The target is a DUF4145 domain-containing protein from Actinomycetes.

Target sequence: MWPNAATGGTVPEHQGKPRTDPPLINPRHDDADHTWYPEAATGKTFDDVPEHIAGAADEAFKCRSFLALRAAVLMARSVVEATCKEKGITSGRLVTKIDSLAKDGHIRAHIKEAAHEIRHLGNDMAHGDFTEPVTIEEADEILEFMGEILHDVFQSPAKIARRKAAREARKASEVAEAQARKE

Starting minibinder sequence: HRFDEIRKHFRKIIKRLEQALIRSAFSADDDDDDDSGEGDSLFEKARSLVSELMDYPSEAARFSH

Backbone model:
């Protein structure tokens, strides 16, 4: 069972680790004669996710840290598309690809709905000059949904597979020890 | 003044990034059998633009050392 949402943001916080990019002077304030600089980028590590997808997800968080909120949402949408492709779902519109991802058992039903929210907001970002600005809260929510998708598709299965492999290795060692004692 | 130019450059890269991501998404939506990899190429361009943002110098933000 996926950890409950009542504790807040568990997927992105549990499955990706914040990391500090190269040291930057952080000018987060408006001194009397200061000027604005980009803040130090903060990405997120996504273990057990294919490198090209994990890198793009990390970059979505970096875009967010630069307050490039539209870019962060658009990158998250691209991560969802790349995830579908990684699972062999390569044709059709993204709406159909997300539904197939769920039908094939890669994501739970409520995570499918989260993926559609990424698709909806990403499509809005691609439209016209009068689209309302993306809020920080919306971008953060979309990035959390992205993390939940990566957890379902890649991270949870990898963790389960490692546990099963460890159990099988322990059984093999026990059998070998028992056989050696008979000799 | 110099910081205004830095901010302008950041916005320019961000706009190029947004356009690359939109084109990648549009190409995938319009062509069900896109075997050329054009969507993948645009996605890789977007990732390289993020790398460009990450390499931008920031040490001039403070002169207090």
């Amino acid at each position: 069972m996926w950890p409950n949402a009542a504790t807040g943001g568990t997927v992105p916080e549990h499955q990706g680790k914040p990391r500090t990019d190269p040291p930057l002077i952080n000018p987060r304030h408006d001194d009397a004669d200061h000027t604005w600089y980009p803040e130090a980028a903060t990405g997120k590590t996504f273990d057990d996710v294919p490198e090209h997808i994990a890198g793009a997800a990390d970059e979505a968080f970096k875009c967010r840290s630069f307050l490039a909120l539209r870019a962060a949402v658009l990158m998250a949408r691209s991560v969802v598309e790349a995830t579908c492709k990684e699972k062999g779902i390569t044709s059709g519109r993204l709406v159909t690809k997300i539904d197939s991802l769920a039908k094939d058992g890669h994501i739970r039903a409520h995570i499918k709905e989260a993926a559609h929210e990424i698709r909806h907001l990403g499509n809005d970002m691609a439209h016209g000059d009068f689209t309302e600005p993306v809020t920080i809260e919306e971008a953060d929510e979309i990035l959390e949904f992205m993390g939940e998708i990566l957890h379902d598709v890649f991270q949870s299965p990898a963790k389960i597979a490692r546990r099963k492999a460890a159990r099988e290795a322990r059984k093999a060692s026990e059998v070998a020890e028992a056989q050696a004692r008979k000799e | 003044h110099r910081f205004d130019e830095i901010r302008k450059h950041f916005r320019k890269i961000i706009k190029r990034l947004e356009q690359a991501l939109i084109r990648s998404a549009f190409s995938a939506d319009d062509d069900d059998d896109d075997d050329s990899g054009e969507g993948d190429s645009l996605f890789e361009k977007a990732r390289s633009l993020v790398s460009e943002l990450m390499d931008y110098p920031s040490e001039a933000a403070r002169f207090s050392h």

Every complex described here is a computed structure, and every binding outcome is a prediction rather than a measurement.

## Mutant 1: I14L, A25S, A28S

On the binder's first helix, Ile14 rests against target Ala68 and Ala25 grazes target Arg77; binder Ala28, in a loop, has no regular partner. With I14L, A25S and A28S, the mutant ranks about level, so the starting sequence remains the working design. The binder shifts, bringing its Val50 against target Cys63. Leu14 keeps the Ala68 contact, suggesting that either aliphatic isomer fits.

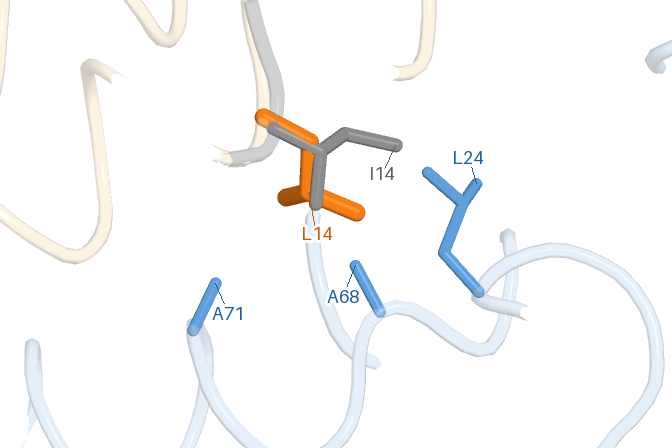
I14L beside target Leu24, Ala68 and Ala71, with the old side chain gray, the new one orange and target residues blue. The close-ups each come from a single predicted structure, whose polar contacts are dashed; the text follows the consensus of the predictions, so the two can differ.

## Mutant 2: A61R

A61R replaces a third-helix alanine that touches target Tyr37. The mutant is a better predicted binder and becomes the working design. In the shifted complex, binder Arg61 lies against target Phe66, while binder Arg7 leaves target Trp36. Arginine's long chain and flat, charged tip suit aromatic rings, which may explain the gain.

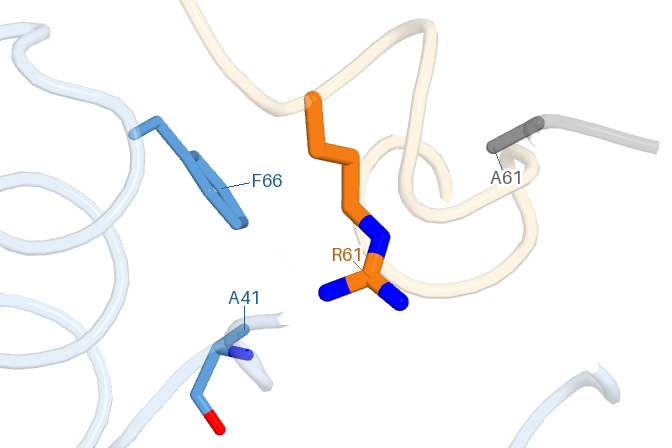
A61R with target Ala41 and Phe66.

## Mutant 3: E18K, A25M, D33S

E18K reverses the charge of a first-helix glutamate touching target Arg70, Ala71 and Leu74. A25M and D33S alter residues that brush target Arg77 and target Gly92 and Arg93, respectively. Predicted binding is far worse, and the binder cannot be placed reliably. Repulsion between the new lysine and Arg70 is plausible, though untested on its own.

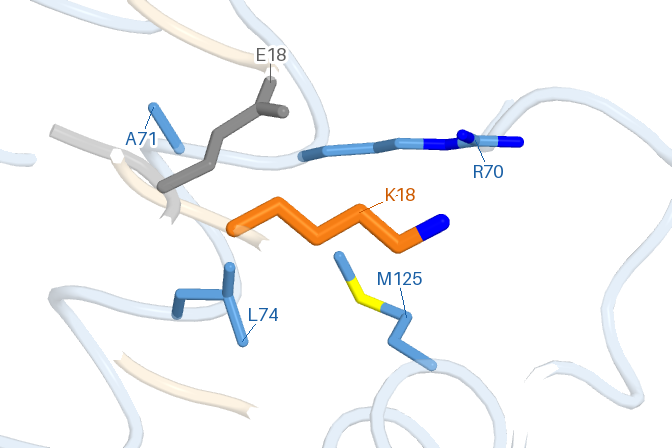
E18K with target Arg70, Ala71, Leu74 and Met125.

## Mutant 4: A25K, D35H, L53F

L53F enlarges a second-helix leucine lying against target Phe66, A25K puts a positive charge near target Arg77, and D35H changes a loop residue without lasting contacts. This mutant ranks far lower and has no dependable modeled position. Crowding at Phe66 or repulsion from Arg77 could be responsible.

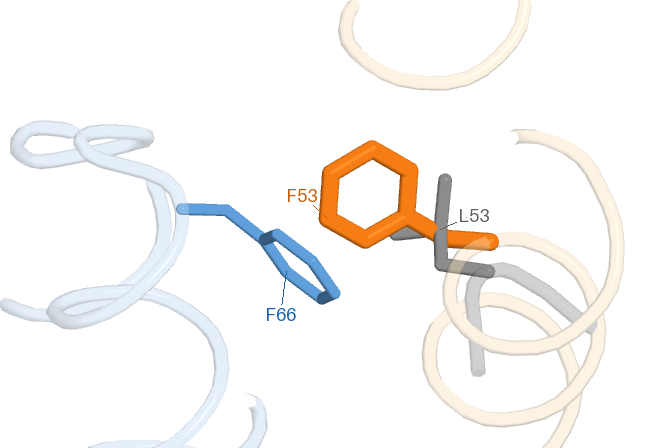
L53F beside target Phe66.

## Mutant 5: L21V

Binder Leu21, on the first helix, meets target Leu74 and Met75. The single replacement L21V is predicted to destabilize the complex greatly. Valine still touches both partners, but the binder moves: its Glu18 loses target Leu74 and its Val50 gains target Lys62. This hydrophobic patch seems to need leucine's reach and shape, which a shorter side chain, branched near the backbone, lacks.

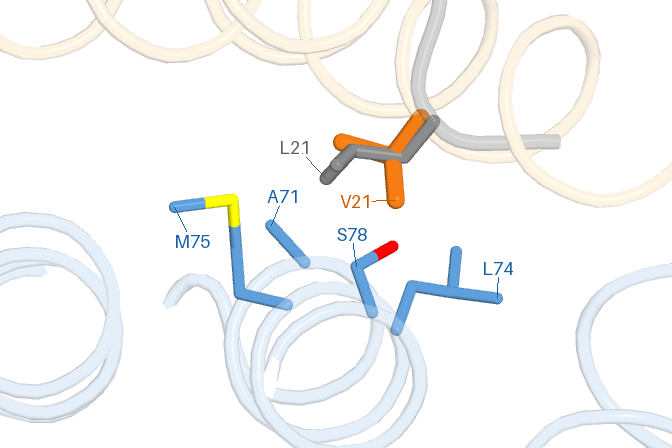
L21V among target Ala71, Leu74, Met75 and Ser78.

## Mutant 6: E18K, V50I, S64G

E18K again changes the glutamate beside target Arg70, now with V50I, at a second-helix valine touching target Glu59, and S64G, at an unengaged loop serine. By the model, the mutant is much less likely to bind. No convincing complex emerges. The recurrence casts suspicion on the lysine, although the extra bulk at binder position 50 may also matter.

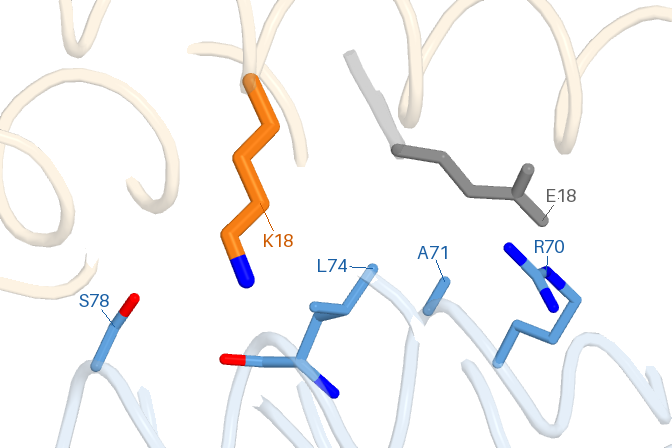
E18K with target Arg70, Ala71, Leu74 and Ser78.

## Mutant 7: E18V

E18V alone removes the negative charge facing target Arg70, Ala71 and Leu74. Predicted binding is essentially unchanged, and the working design keeps its glutamate. Despite a shift of the binder, valine touches the same target residues, so packing may matter more here than a negative charge does.

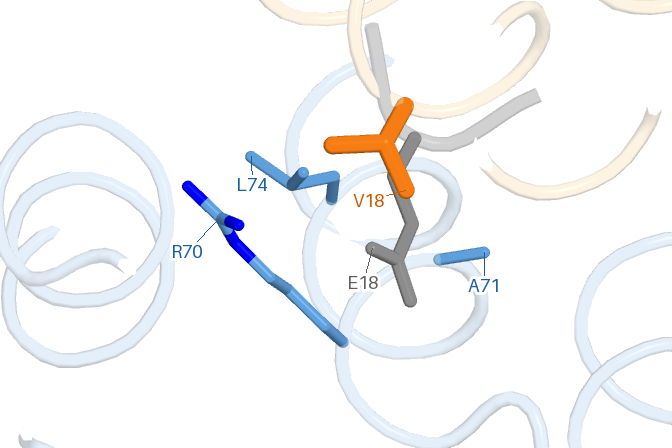
E18V with target Arg70, Ala71 and Leu74.

## Mutant 8: L17F, F43Y, S58D

L17F enlarges the first-helix leucine over target Ala71, and F43Y adds a hydroxyl to the second-helix ring touching target Ala56 and Ser78. S58D changes a serine with no stable partner. The result is a much poorer predicted binder, with no trustworthy placement. Close packing against these small target residues may leave little room for added atoms.

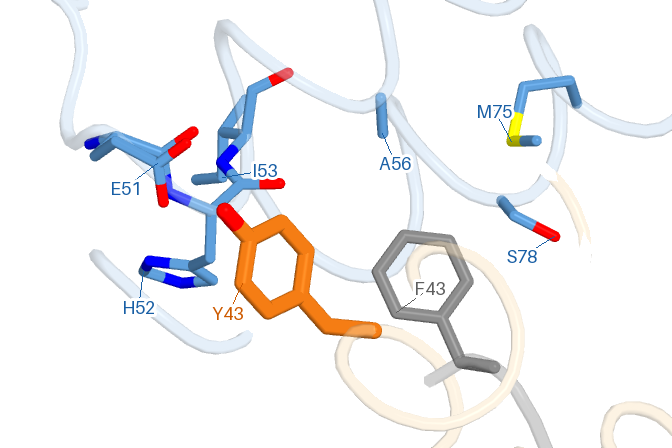
F43Y among target Glu51, His52, Ile53, Ala56, Met75 and Ser78.

## Mutant 9: R2M, D4E, I22A

I22A trims a first-helix isoleucine that spans target Leu74 and Ala126, while R2M and D4E affect residues outside the interface. The mutant ranks far lower. Binder Ala22 keeps only Ala126, binder Glu18 also loses Leu74, and binder Phe26 leaves target Arg77. New contacts from binder Leu21, Ala25 and Ala28 to target Ala71, Arg77 and Glu81, respectively, do not compensate. Lost hydrophobic cover of Leu74 is a likely cause, though I22A is not tested alone.

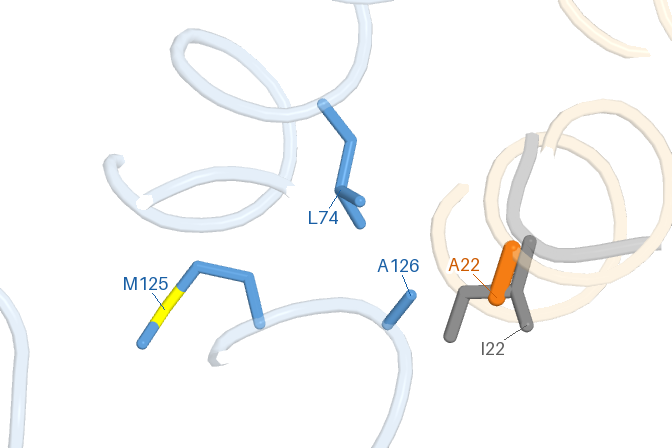
I22A with target Leu74, Met125 and Ala126.

## Mutant 10: F10P, E18I, L53A

F10P and L53A remove side chains that both touch target Phe66, and E18I replaces the glutamate by target Arg70. Together they are predicted to destabilize the complex severely, leaving its geometry uncertain. Proline may disrupt the first helix, and alanine probably covers the target's ring poorly.

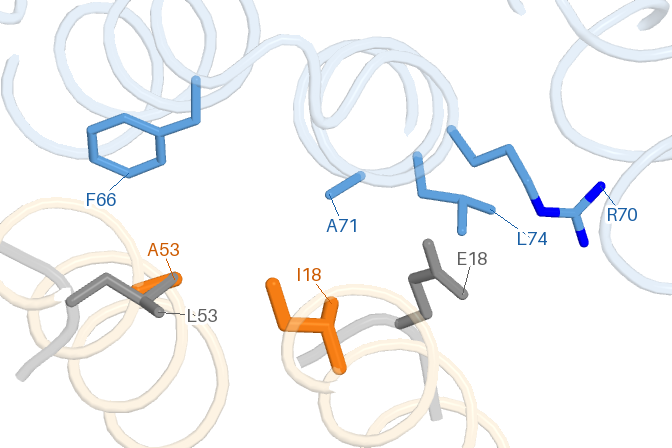
E18I and L53A with target Phe66, Arg70, Ala71 and Leu74.

## Mutant 11: H1S, F3Q, A60V

H1S, F3Q and A60V change residues near the binder's ends, none in steady contact with the target in the working design. This mutant is predicted to bind better, and all three replacements are carried forward. The binder shifts, but the new residues form no lasting contacts either, so the interface offers no clear explanation.

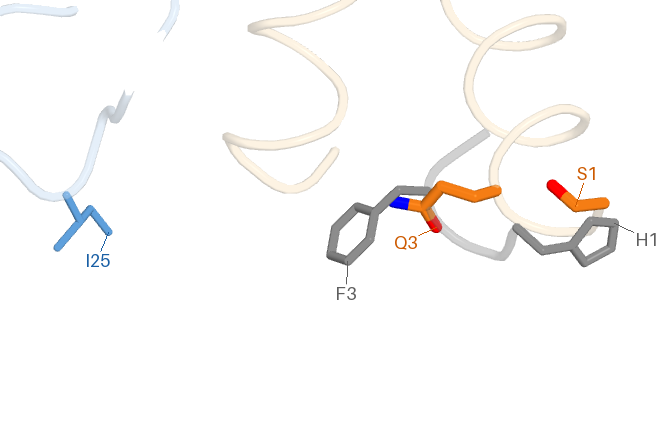
F3Q and H1S with target Ile25.

## Mutant 12: R7K

R7K preserves the positive charge of a first-helix residue that now has no regular target partner. The ranking hardly moves, and the arginine stays. Although the binder shifts, lysine also remains unengaged, which fits the neutral result.

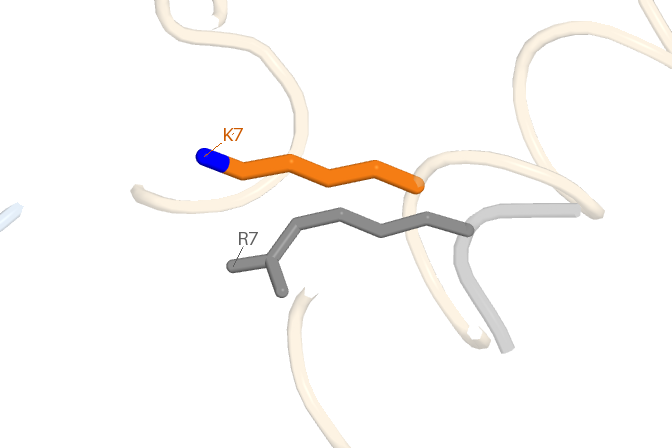
R7K, with no target residue near enough to draw.

## Mutant 13: L17V, F26Y, F43E

L17V shortens the side chain over target Ala71, F26Y modifies a loop ring touching target Arg77, Asn123 and Ala126, and F43E replaces the ring against target Ala56 and Ser78. The model finds binding much less likely and gives no reliable arrangement. Putting a carboxylate in the place of binder Phe43 is probably costly, but the other replacements may contribute.

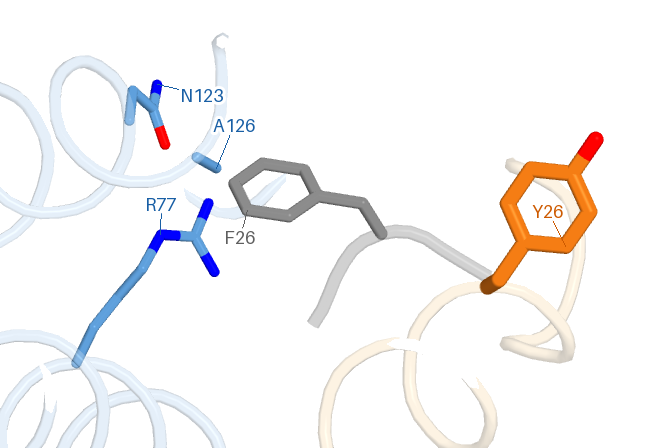
F26Y with target Arg77, Asn123 and Ala126.

## Mutant 14: I14V, L53K, S64Y

I14V shrinks the side chain on target Ala68, L53K charges the one on target Phe66, and S64Y enlarges a residue outside the interface. Predicted binding falls sharply, and no well-defined complex appears. Weaker hydrophobic packing at either contact could account for this.

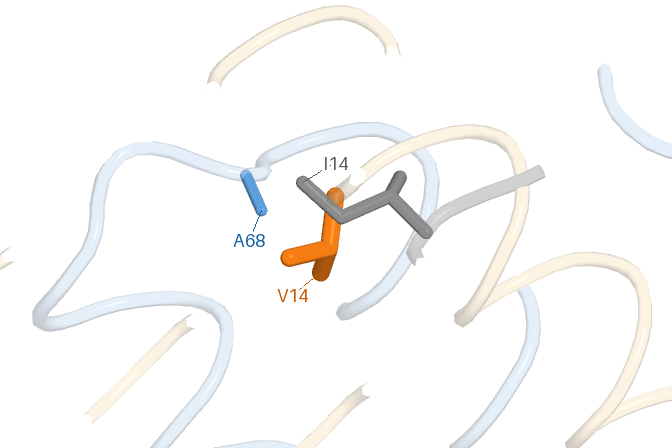
I14V beside target Ala68.

## Mutant 15: L21H, A25E, F43I

L21H makes the binder residue on target Leu74 and Met75 polar, A25E adds an acid near target Arg77, and F43I removes the ring on target Ala56 and Ser78. The mutant ranks much lower, its position unresolved. Disturbing hydrophobic contacts on both helices probably outweighs any attraction to Arg77.

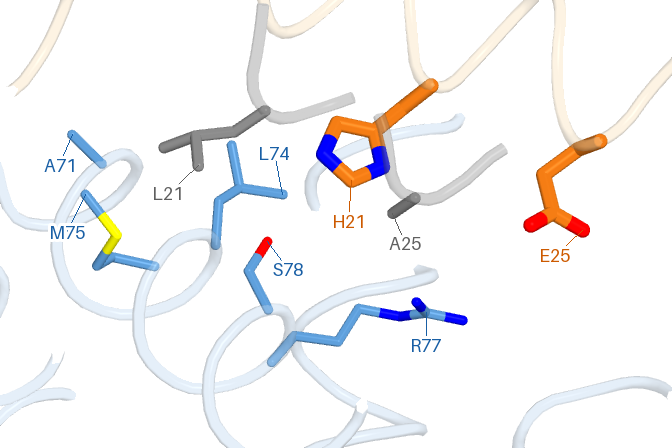
L21H and A25E with target Ala71, Leu74, Met75, Arg77 and Ser78.

## Mutant 16: L21W

L21W puts a large indole where leucine meets target Leu74 and Met75. This replacement alone makes a far poorer predicted binder, which the model cannot seat with confidence. Since the smaller valine also fares badly, the site appears to select for shape as well as hydrophobicity.

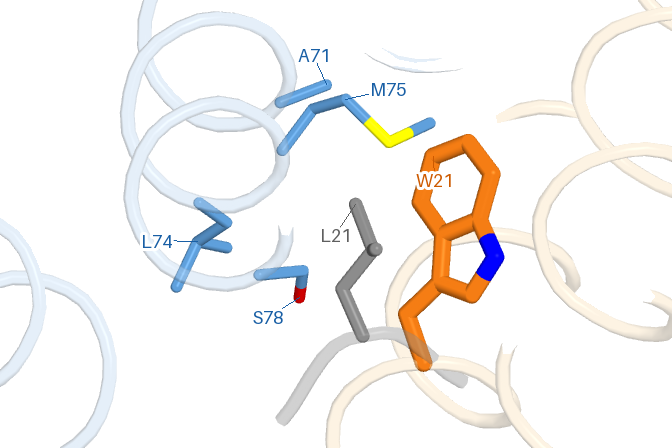
L21W among target Ala71, Leu74, Met75 and Ser78.

## Mutant 17: E18W, L21R, I22V

E18W, L21R and I22V change the binder residues surrounding target Leu74; in the working design, Glu18 also forms a salt bridge with target Arg70. The mutant is predicted to bind far worse, and no credible placement remains. Added bulk, a positive charge and a shortened side chain could each spoil the fit to this nonpolar patch.

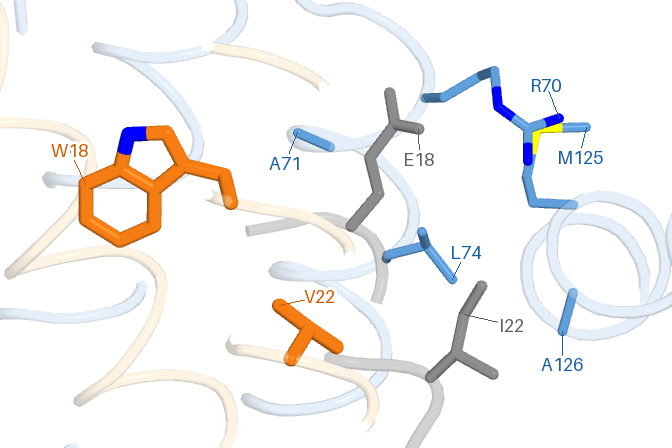
E18W and I22V with target Arg70, Ala71, Leu74, Met125 and Ala126.

## Mutant 18: F43V, R61V, H65W

F43V shrinks the side chain on target Ala56 and Ser78, R61V shortens the one on target Phe66, and H65W replaces the unengaged terminal histidine. The mutant ranks far lower. In the shifted binder, Val61 still touches Phe66, and Trp65 hydrogen-bonds to the Phe66 backbone and rests on target Leu67 and Ala68. Binder Val43, however, loses steady contact, suggesting that peripheral additions cannot make up for a missing anchor.

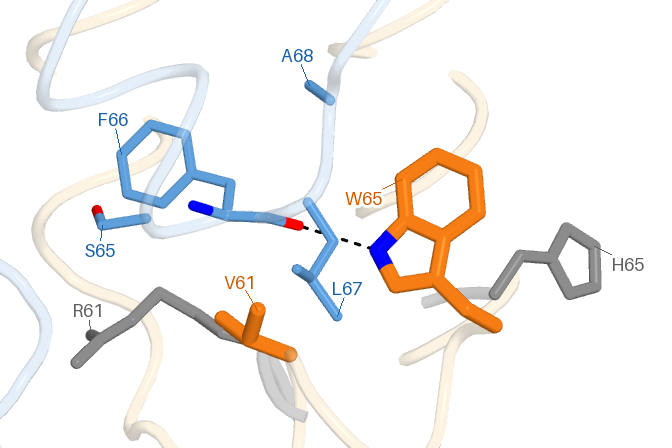
H65W and R61V with target Ser65, Phe66, Leu67 and Ala68.

## What the target favors

The best design carries H1S, F3Q, A60V and A61R. It ranks far higher than the start, and its interface is modeled with confidence.

Final sequence: SRQDEIRKHFRKIIKRLEQALIRSAFSADDDDDDDSGEGDSLFEKARSLVSELMDYPSEVRRFSH

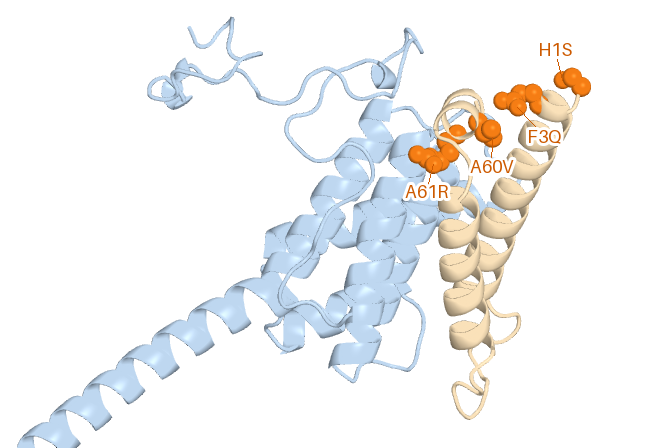
The final complex, with the target pale blue, the binder pale orange and side chains that differ from the start as orange spheres.

The predictions favor a closely fitted aliphatic face on the binder's first helix: Ile14 or leucine on target Ala68, Leu17 on target Ala71, and Leu21 and Ile22 around target Leu74. The evidence is clearest for Leu21, where both valine and tryptophan rank far lower. Binder position 18 accepts glutamate or valine, and the loop's Phe26 covers target Arg77, Asn123 and Ala126.

On the second helix, the models favor keeping Phe43 against target Ala56 and Ser78, and Val50 against target Glu59. Binder Phe10, Leu53, Met54 and Arg61 gather around target Phe66, with arginine preferred to alanine at position 61. Salt bridges join binder Asp40 to target Lys85 and binder Arg47 to target Glu51 and Glu59, although no mutant tests them.

The predictions argue against resizing binder Leu21. Less firmly, because these replacements come in combinations, they also discourage lysine at position 18, trimming Ile22, proline within the first helix, and changing the size or polarity of Leu17, Phe43 or Leu53.